A lone methionine lies among the largely helical residues of this site on the target, a CHK kinase-like domain-containing protein from Acrobeloides nanus. The binder is a 64-residue minibinder. All structures and binding effects here come from computation, not experiment.

Target sequence: MKYSHANCCDDLGIPKVVCHGDLWISNILWSKDQSEAEIKTFIDFAGTFEGNPMFDFAMILTCTDTITRRKIEKEFIEKYFDDLKNNIRFDNFEQFNIEKLKKAYGLAMTYCASRMATAATFHKEPKQGYGNEEHEKNLVGYLDRTKFAVEDAVDFMEENFSTFFIKTDCKPVYPTIRF

Starting binder: MSLVDALADIMSDDDSDDEEDLKATLEAAFNGDQEKAEKAASKTSGKKQRRLKKLAAIFLFFLQ

Predicted structure:
């Protein structure tokens, strides 16, 4: 299991929860009436796992523009912590705090940013058009969100996990993705 | 297309023509090639180079 998904939970001292694992806009079904938009259901649970309580939240936030993401992520973590504090009891809850949730979120978002950058390789092939103006606009928006997510991830890791950059034992998986 | 190509494009400054220098720095960082890294360092500022190396380390760890 990847560090951002589950293995970080023991290091942070936070509980593992059931995660959807692939909770992005394509796996959310909404009501037909946009003026009364509400979530009807989630689909595609094939990637379900037990792990980082902030993982699903991080993944869905990759679907919004950078300004909105940065605003909501601050507000949501505080509200989520308050909800947990008031409604749910964990073993060792006194050792649990909002700073641990912020770190858990940052680790999940760092993964999501890395994944977004990898997925960009599909969208740039072969520098040929995506065929229409709408597709090109979506690509520009995606690349913009990816740039700022990647920059935010580096900032997060520098601030919270600076010793990570001293280690030399990480090895990549380099997917070259072709159609 | 490779991850390096995508990252270089994403991280390129609109006001500078630096995409090829970013590619060289990222390739060196992902491959651990010290000779290529030294050549890229002469073309890219020290601060930007350190940040790109950190980016590569993050990707190497989080995507495995």
């Amino acid at each position: 299991m990847k560090y951002s998904h589950a293995n970080c939970c023991d290091d942070l001292g936070i509980p593992k929860v059931v995660c959807h694992g692939d909770l992005w806009i394509s796996n959310i079904l909404w009501s037909k009436d946009q003026s009364e938009a509400e979530i009807k259901t989630f689909i595609d649970f094939a990637g379900t796992f037990e792990g980082n309580p902030m993982f699903d939240f991080a993944m869905i936030l990759t679907c919004t523009d950078t300004i909105t993401r940065r605003k909501i992520e601050k507000e949501f973590i505080e509200k989520y912590f308050d909800d947990l504090k008031n409604n749910i009891r964990f073993d060792n809850f006194e050792q649990f705090n909002i700073e641990k949730l912020k770190k858990a979120y940052g680790l999940a978002m760092t993964y999501c940013a890395s994944r977004m950058a990898t997925a960009a390789t599909f969208h740039k092939e072969p520098k040929q058009g995506y065929g229409n103006e709408e597709h090109e606009k979506n690509l520009v928006g995606y690349l913009d969100r990816t740039k700022f997510a990647v920059e935010d991830a580096v900032d997060f890791m520098e601030e919270n996990f600076s010793t990570f950059f001293i280690k030399t034992d990480c090895k990549p998986v380099y997917p070259t993705i072709r159609f | 297309m490779s991850l390096v190509d995508a990252l270089a494009d994403i991280m390129s400054d609109d006001d500078s023509d630096d995409e090829e220098d970013l590619k060289a720095t990222l390739e060196a960082a992902f491959n651990g090639d010290q000779e290529k890294a030294e050549k890229a360092a002469s073309k890219t500022s020290g601060k930007k180079q350190r940040r790109l190396k950190k980016l590569a380390a993050i990707f190497l760890f989080f995507l495995q």

Each mutant is made from, and compared with, the template, meaning the best binder so far.

How does the mutant with Phe30 to Leu, Lys54 to Arg and Leu60 to Ser stack up against the template in predicted binding? Behind it. Leu30 reaches the target's Ala117 and Thr121, and Arg54 adds a salt bridge to target Asp169 while keeping the one to Glu158. Ser60 loses leucine's contact with target Tyr174, but no single substitution can be blamed.

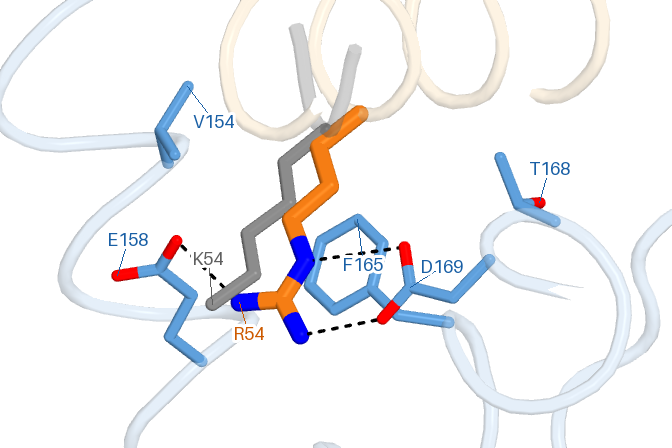
Lys54 to Arg near target Glu158, Phe165 and Asp169, with the old side chain gray, the new one orange and target residues blue. Throughout, dashed lines are the polar contacts of just the one model drawn; a bond that most other predictions lack is treated as absent in the text.

What is the predicted binding consequence of Lys53 to Phe? Improvement. On the binder's fourth helix, a lysine with no lasting contact becomes a ring that merely grazes target Lys167, while binder Arg51 loses two salt bridges. The contacts do not explain the gain. This mutant becomes the template.

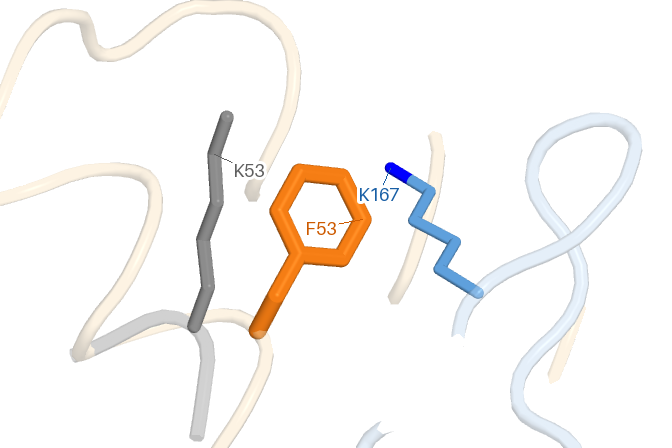
Lys53 to Phe beside target Lys167.

True or false: with Phe62 to Thr, the binder is predicted to bind less well than the template? True, and by a wide margin. Phe62 nestles among the target's Ser4, Leu107, Thr110, Tyr111 and Met157; with threonine, no reliable binding arrangement emerges. A small, polar side chain probably cannot fill this mostly hydrophobic pocket.

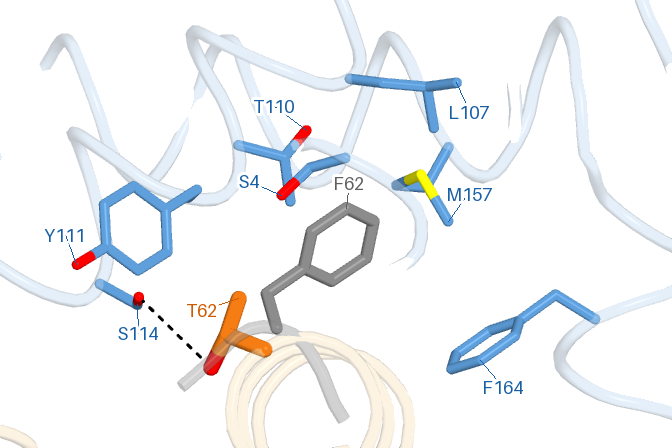
Phe62 to Thr among target Leu107, Thr110, Tyr111 and Met157.

Predicted gain, loss or no change from Leu55 to Val? Loss. This fourth-helix residue trades target Val154 for Val150, and binder Phe30 leaves target Thr121. Valine is shorter and less suited to helices, so it may fit this hydrophobic patch less well.

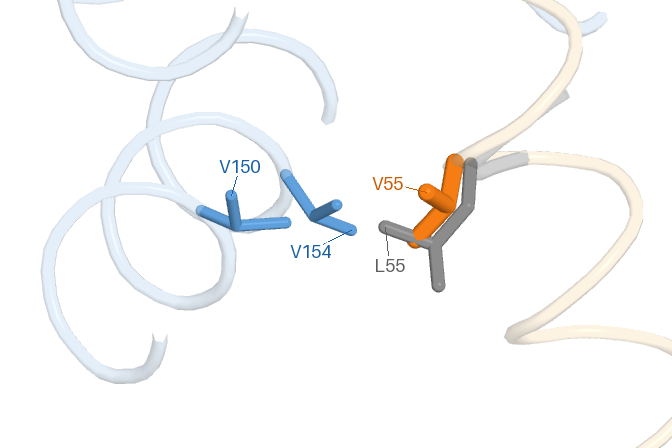
Leu55 to Val beside target Val150 and Val154.

Could you say whether Met1 to Ala, Gln34 to Ile and Gln64 to Tyr together tend to improve or spoil predicted binding? They spoil it badly. The first residue moves from target Leu143 to Thr121, and the glutamines' faint contacts with target Tyr174 and Lys2 vanish. The binder shifts, pulling its Phe30 off target Ala117 and Thr118. The individual effects cannot be separated.

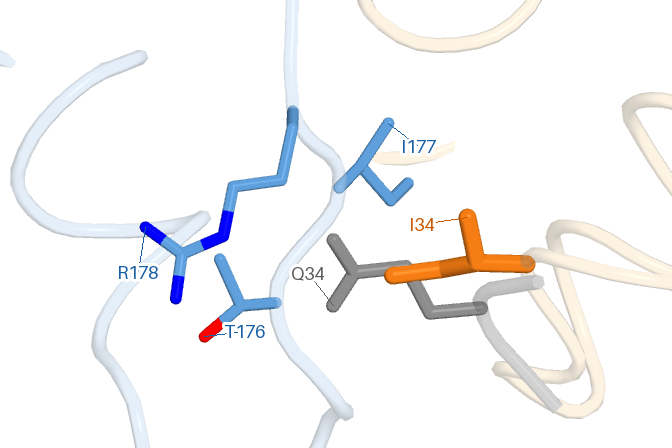
Gln34 to Ile near target Thr176, Ile177 and Arg178, with the old binder laid onto the new pose.

Where does the mutant with Met1 to Trp, Leu3 to Tyr and Glu27 to Lys stand against the template in modelled binding? Far behind. Trp1 gives up target Leu143 and only brushes Thr121 and Lys124. Tyr3 exchanges the target's Ala117 and Ala120 for Thr121, which Lys27 no longer grazes. Large rings may fit poorly here, though the charge reversal could also matter.

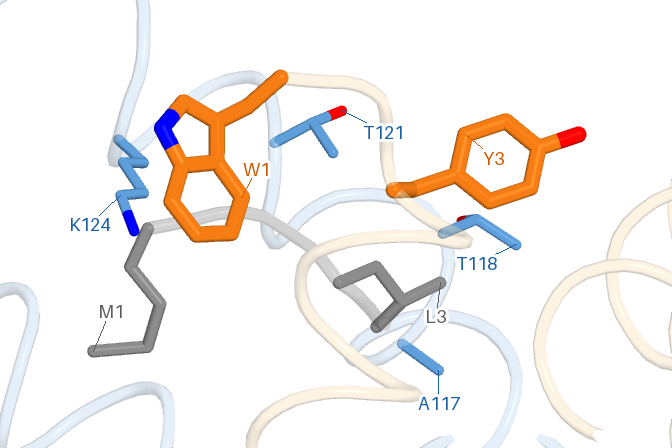
Leu3 to Tyr and Met1 to Trp near target Ala117, Thr121 and Lys124, with the old binder laid onto the new pose.

What verdict describes the predicted effect of Ile58 to Phe on binding? Decline, and a steep one. Ile58 lies against the target's Val154, Met157 and Phe165. The ring keeps only Val154 of these, turning toward Ser114, Val150 and Ala153 as the binder shifts. It is probably too bulky for isoleucine's place.

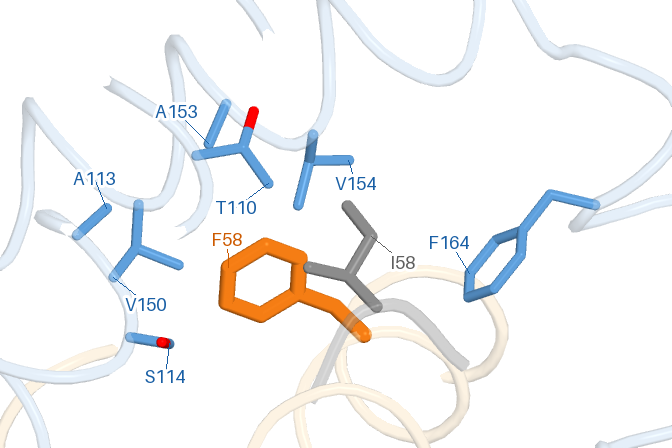
Ile58 to Phe among target Ser114, Val150, Ala153 and Val154.

True or false: Phe30 to Leu, Phe53 to Arg and Gln64 to Asn together weaken predicted binding? True. Phe30, on the second helix, covers the target's Ala117, Thr118 and Thr121, whereas leucine reaches only Ala117. Arg53 loses the slight touch on target Lys167, and Asn64 still skims target Lys2. Removing either ring may contribute.

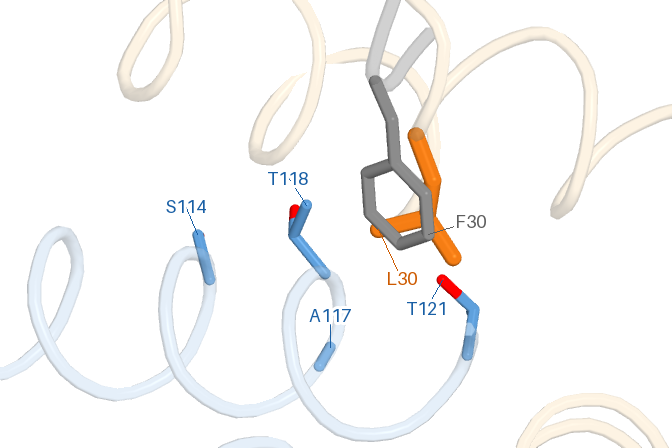
Phe30 to Leu beside target Ala117, Thr118 and Thr121.

Is a gain, a loss or no change in binding expected from Ala6 to Pro, Arg51 to Glu and Phe61 to Ala? A large loss, with no dependable pose. Phe61 had rested against the target's Tyr3, Phe164, Tyr174 and Pro175, while Ala6 and Arg51 had little or no contact. Removing the ring is a plausible cause, but proline may also disrupt the first helix, and glutamate may repel nearby target acids.

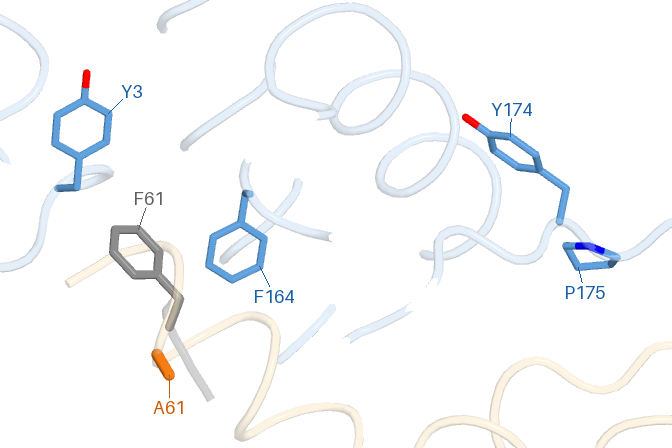
Phe61 to Ala among target Tyr3, Phe164, Tyr174 and Pro175.

Would you expect Leu7 to Asp to improve or spoil binding? It is predicted to spoil it severely. Leu7 only grazes target Lys147, and aspartate makes no stable contact, despite its complementary charge. So small a contact change explains little; aspartate may unsettle the first helix or its packing within the binder.

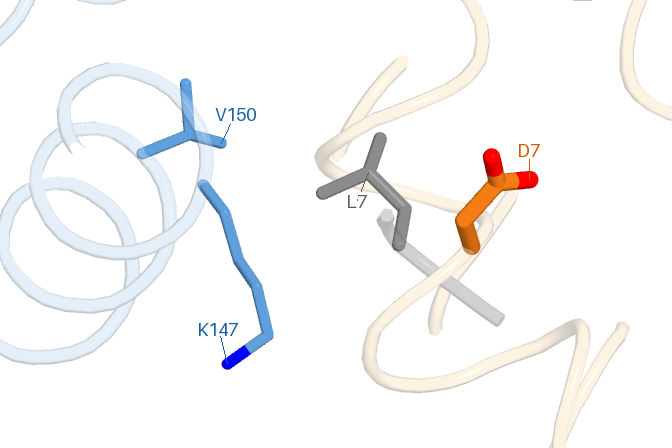
Leu7 to Asp near target Lys147 and Val150.

How does the mutant with Ala6 to Val, Gln34 to Glu and Lys54 to Arg compare with the template in predicted binding? It comes out ahead. As the binder shifts, Val6 trades faint contacts with target Leu143 and Lys147 for packing against Ala117, Ala120 and Thr121. Glu34, on the third helix, goes from brushing target Tyr174 to a salt bridge with Lys171, and Arg54 again adds target Asp169. Arg54 also appeared in a losing mutant, so the credit stays with the set, which forms the new template.

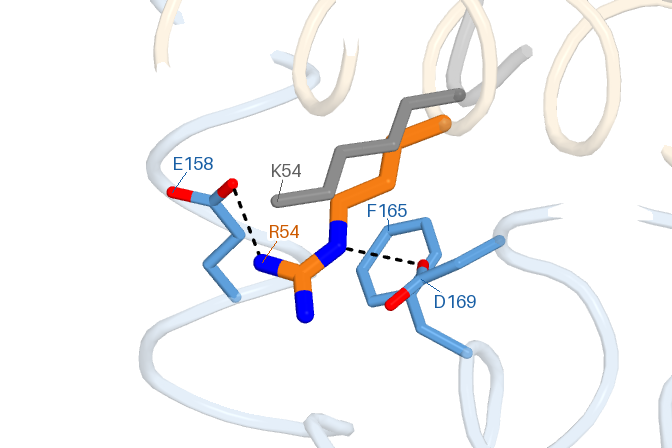
Lys54 to Arg beside target Glu158, Phe165 and Asp169.

What does Arg54 to Leu do to computed binding? Decline. Leucine adds packing against the target's Val154 and Met157 but forfeits the salt bridges to Glu158 and Asp169. A positive charge apparently serves this acidic edge better than extra hydrophobic contact.

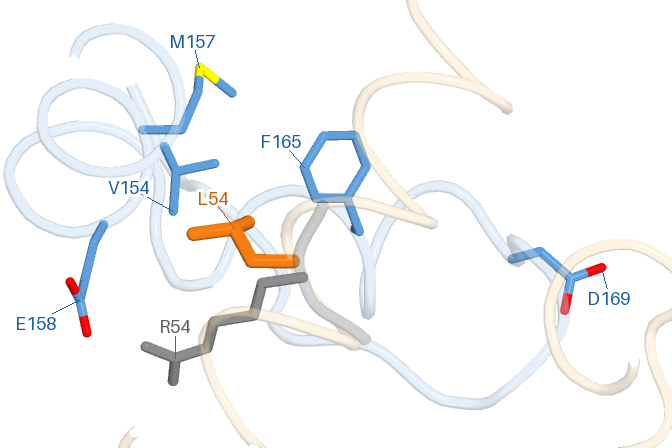
Arg54 to Leu among target Val154, Met157, Glu158 and Asp169.

True or false: with Leu22 to Ile, Glu34 to Trp and Phe59 to Met, predicted binding falls below the template's? False; it improves. Trp34 replaces a salt bridge with broad packing on the target loop of Cys170, Lys171 and Pro172. Met59 keeps target Ser114 but drops Ala117 and Val150, and residue 22 stays out of contact. Tryptophan is a plausible, unproven source of the gain. All three enter the template.

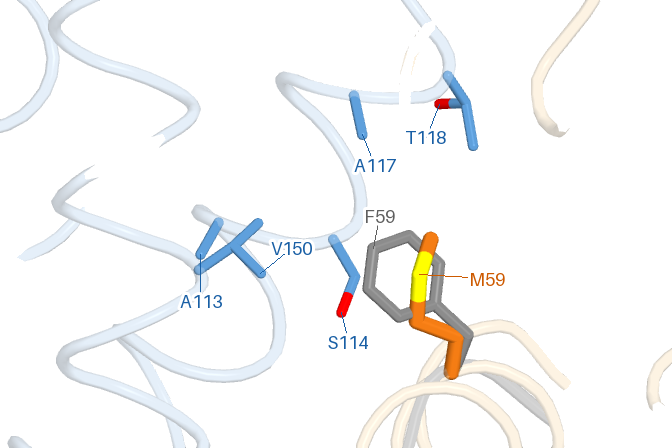
Phe59 to Met near target Ser114, Ala117 and Val150.

Gain, loss or no change in modelled binding from Ser2 to Thr, Gln49 to Arg and Leu60 to Lys? Essentially no change, so the template stays. Residue 2 still skims target Thr121, and residues 49 and 60 hold no lasting contact before or after, which probably explains the tolerance.

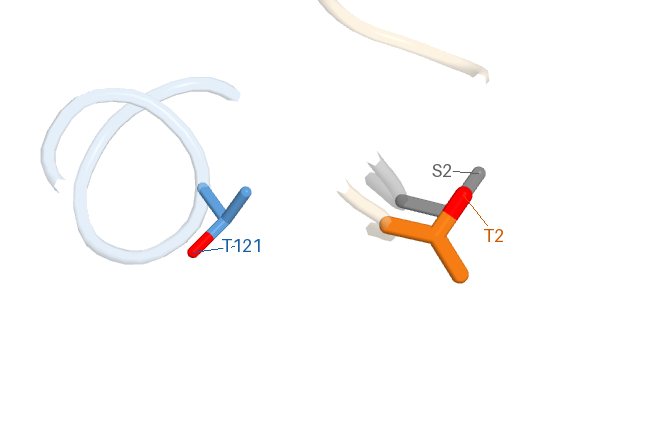
Ser2 to Thr beside target Thr121.

Could you say whether Leu3 to Ile, Arg51 to Tyr and Arg54 to Val together help or harm predicted binding? They harm it greatly. Ile3 keeps target Ala117 and Thr118 and adds Thr121. Tyr51 retains a hydrogen bond to the backbone of target Glu151, but both arginines' salt bridges disappear: from residue 51 to target Asp155 and Glu158, and from residue 54 to Glu158. Lost charge pairing is a likely cause, though it is not isolated here.

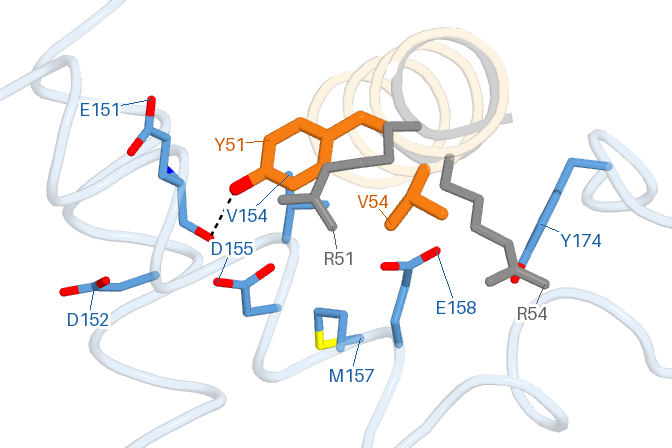
Arg51 to Tyr and Arg54 to Val near target Glu151, Val154, Asp155 and Glu158.

The best design overall carries Val6, Ile22, Trp34, Phe53, Arg54 and Met59. It has a confidently modelled interface and is predicted to bind far better than the starting binder.

Final binder: MSLVDVLADIMSDDDSDDEEDIKATLEAAFNGDWEKAEKAASKTSGKKQRRLFRLAAIMLFFLQ

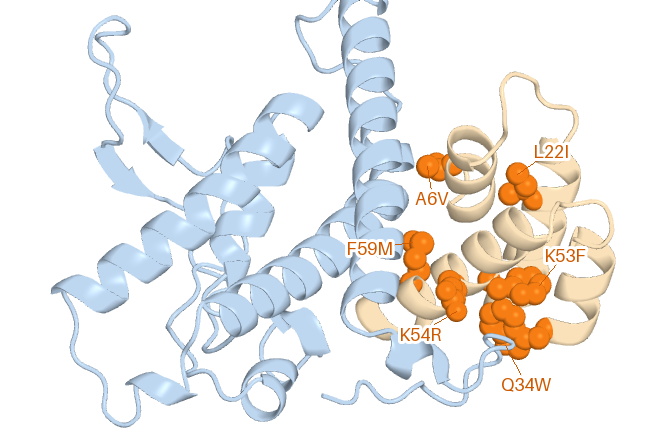
The final complex, with the target pale blue, the binder pale orange and side chains that differ from the start as orange spheres.

The predictions favor a binder whose fourth helix carries the interface: a large ring at 62 in the pocket by target Tyr111 and Met157, isoleucine at 58 and leucine at 55 against target Val154, and probably a ring at 61 among the target's aromatics. They favor positive side chains at 54 and probably 51, facing target Glu158 and Asp155. Phenylalanine at 53 helps, while Val6 and Trp34 have support only in combination. They argue against a small polar residue at 62, a ring at 58, valine at 55, aspartate at 7 and a hydrophobic replacement for the charge at 54.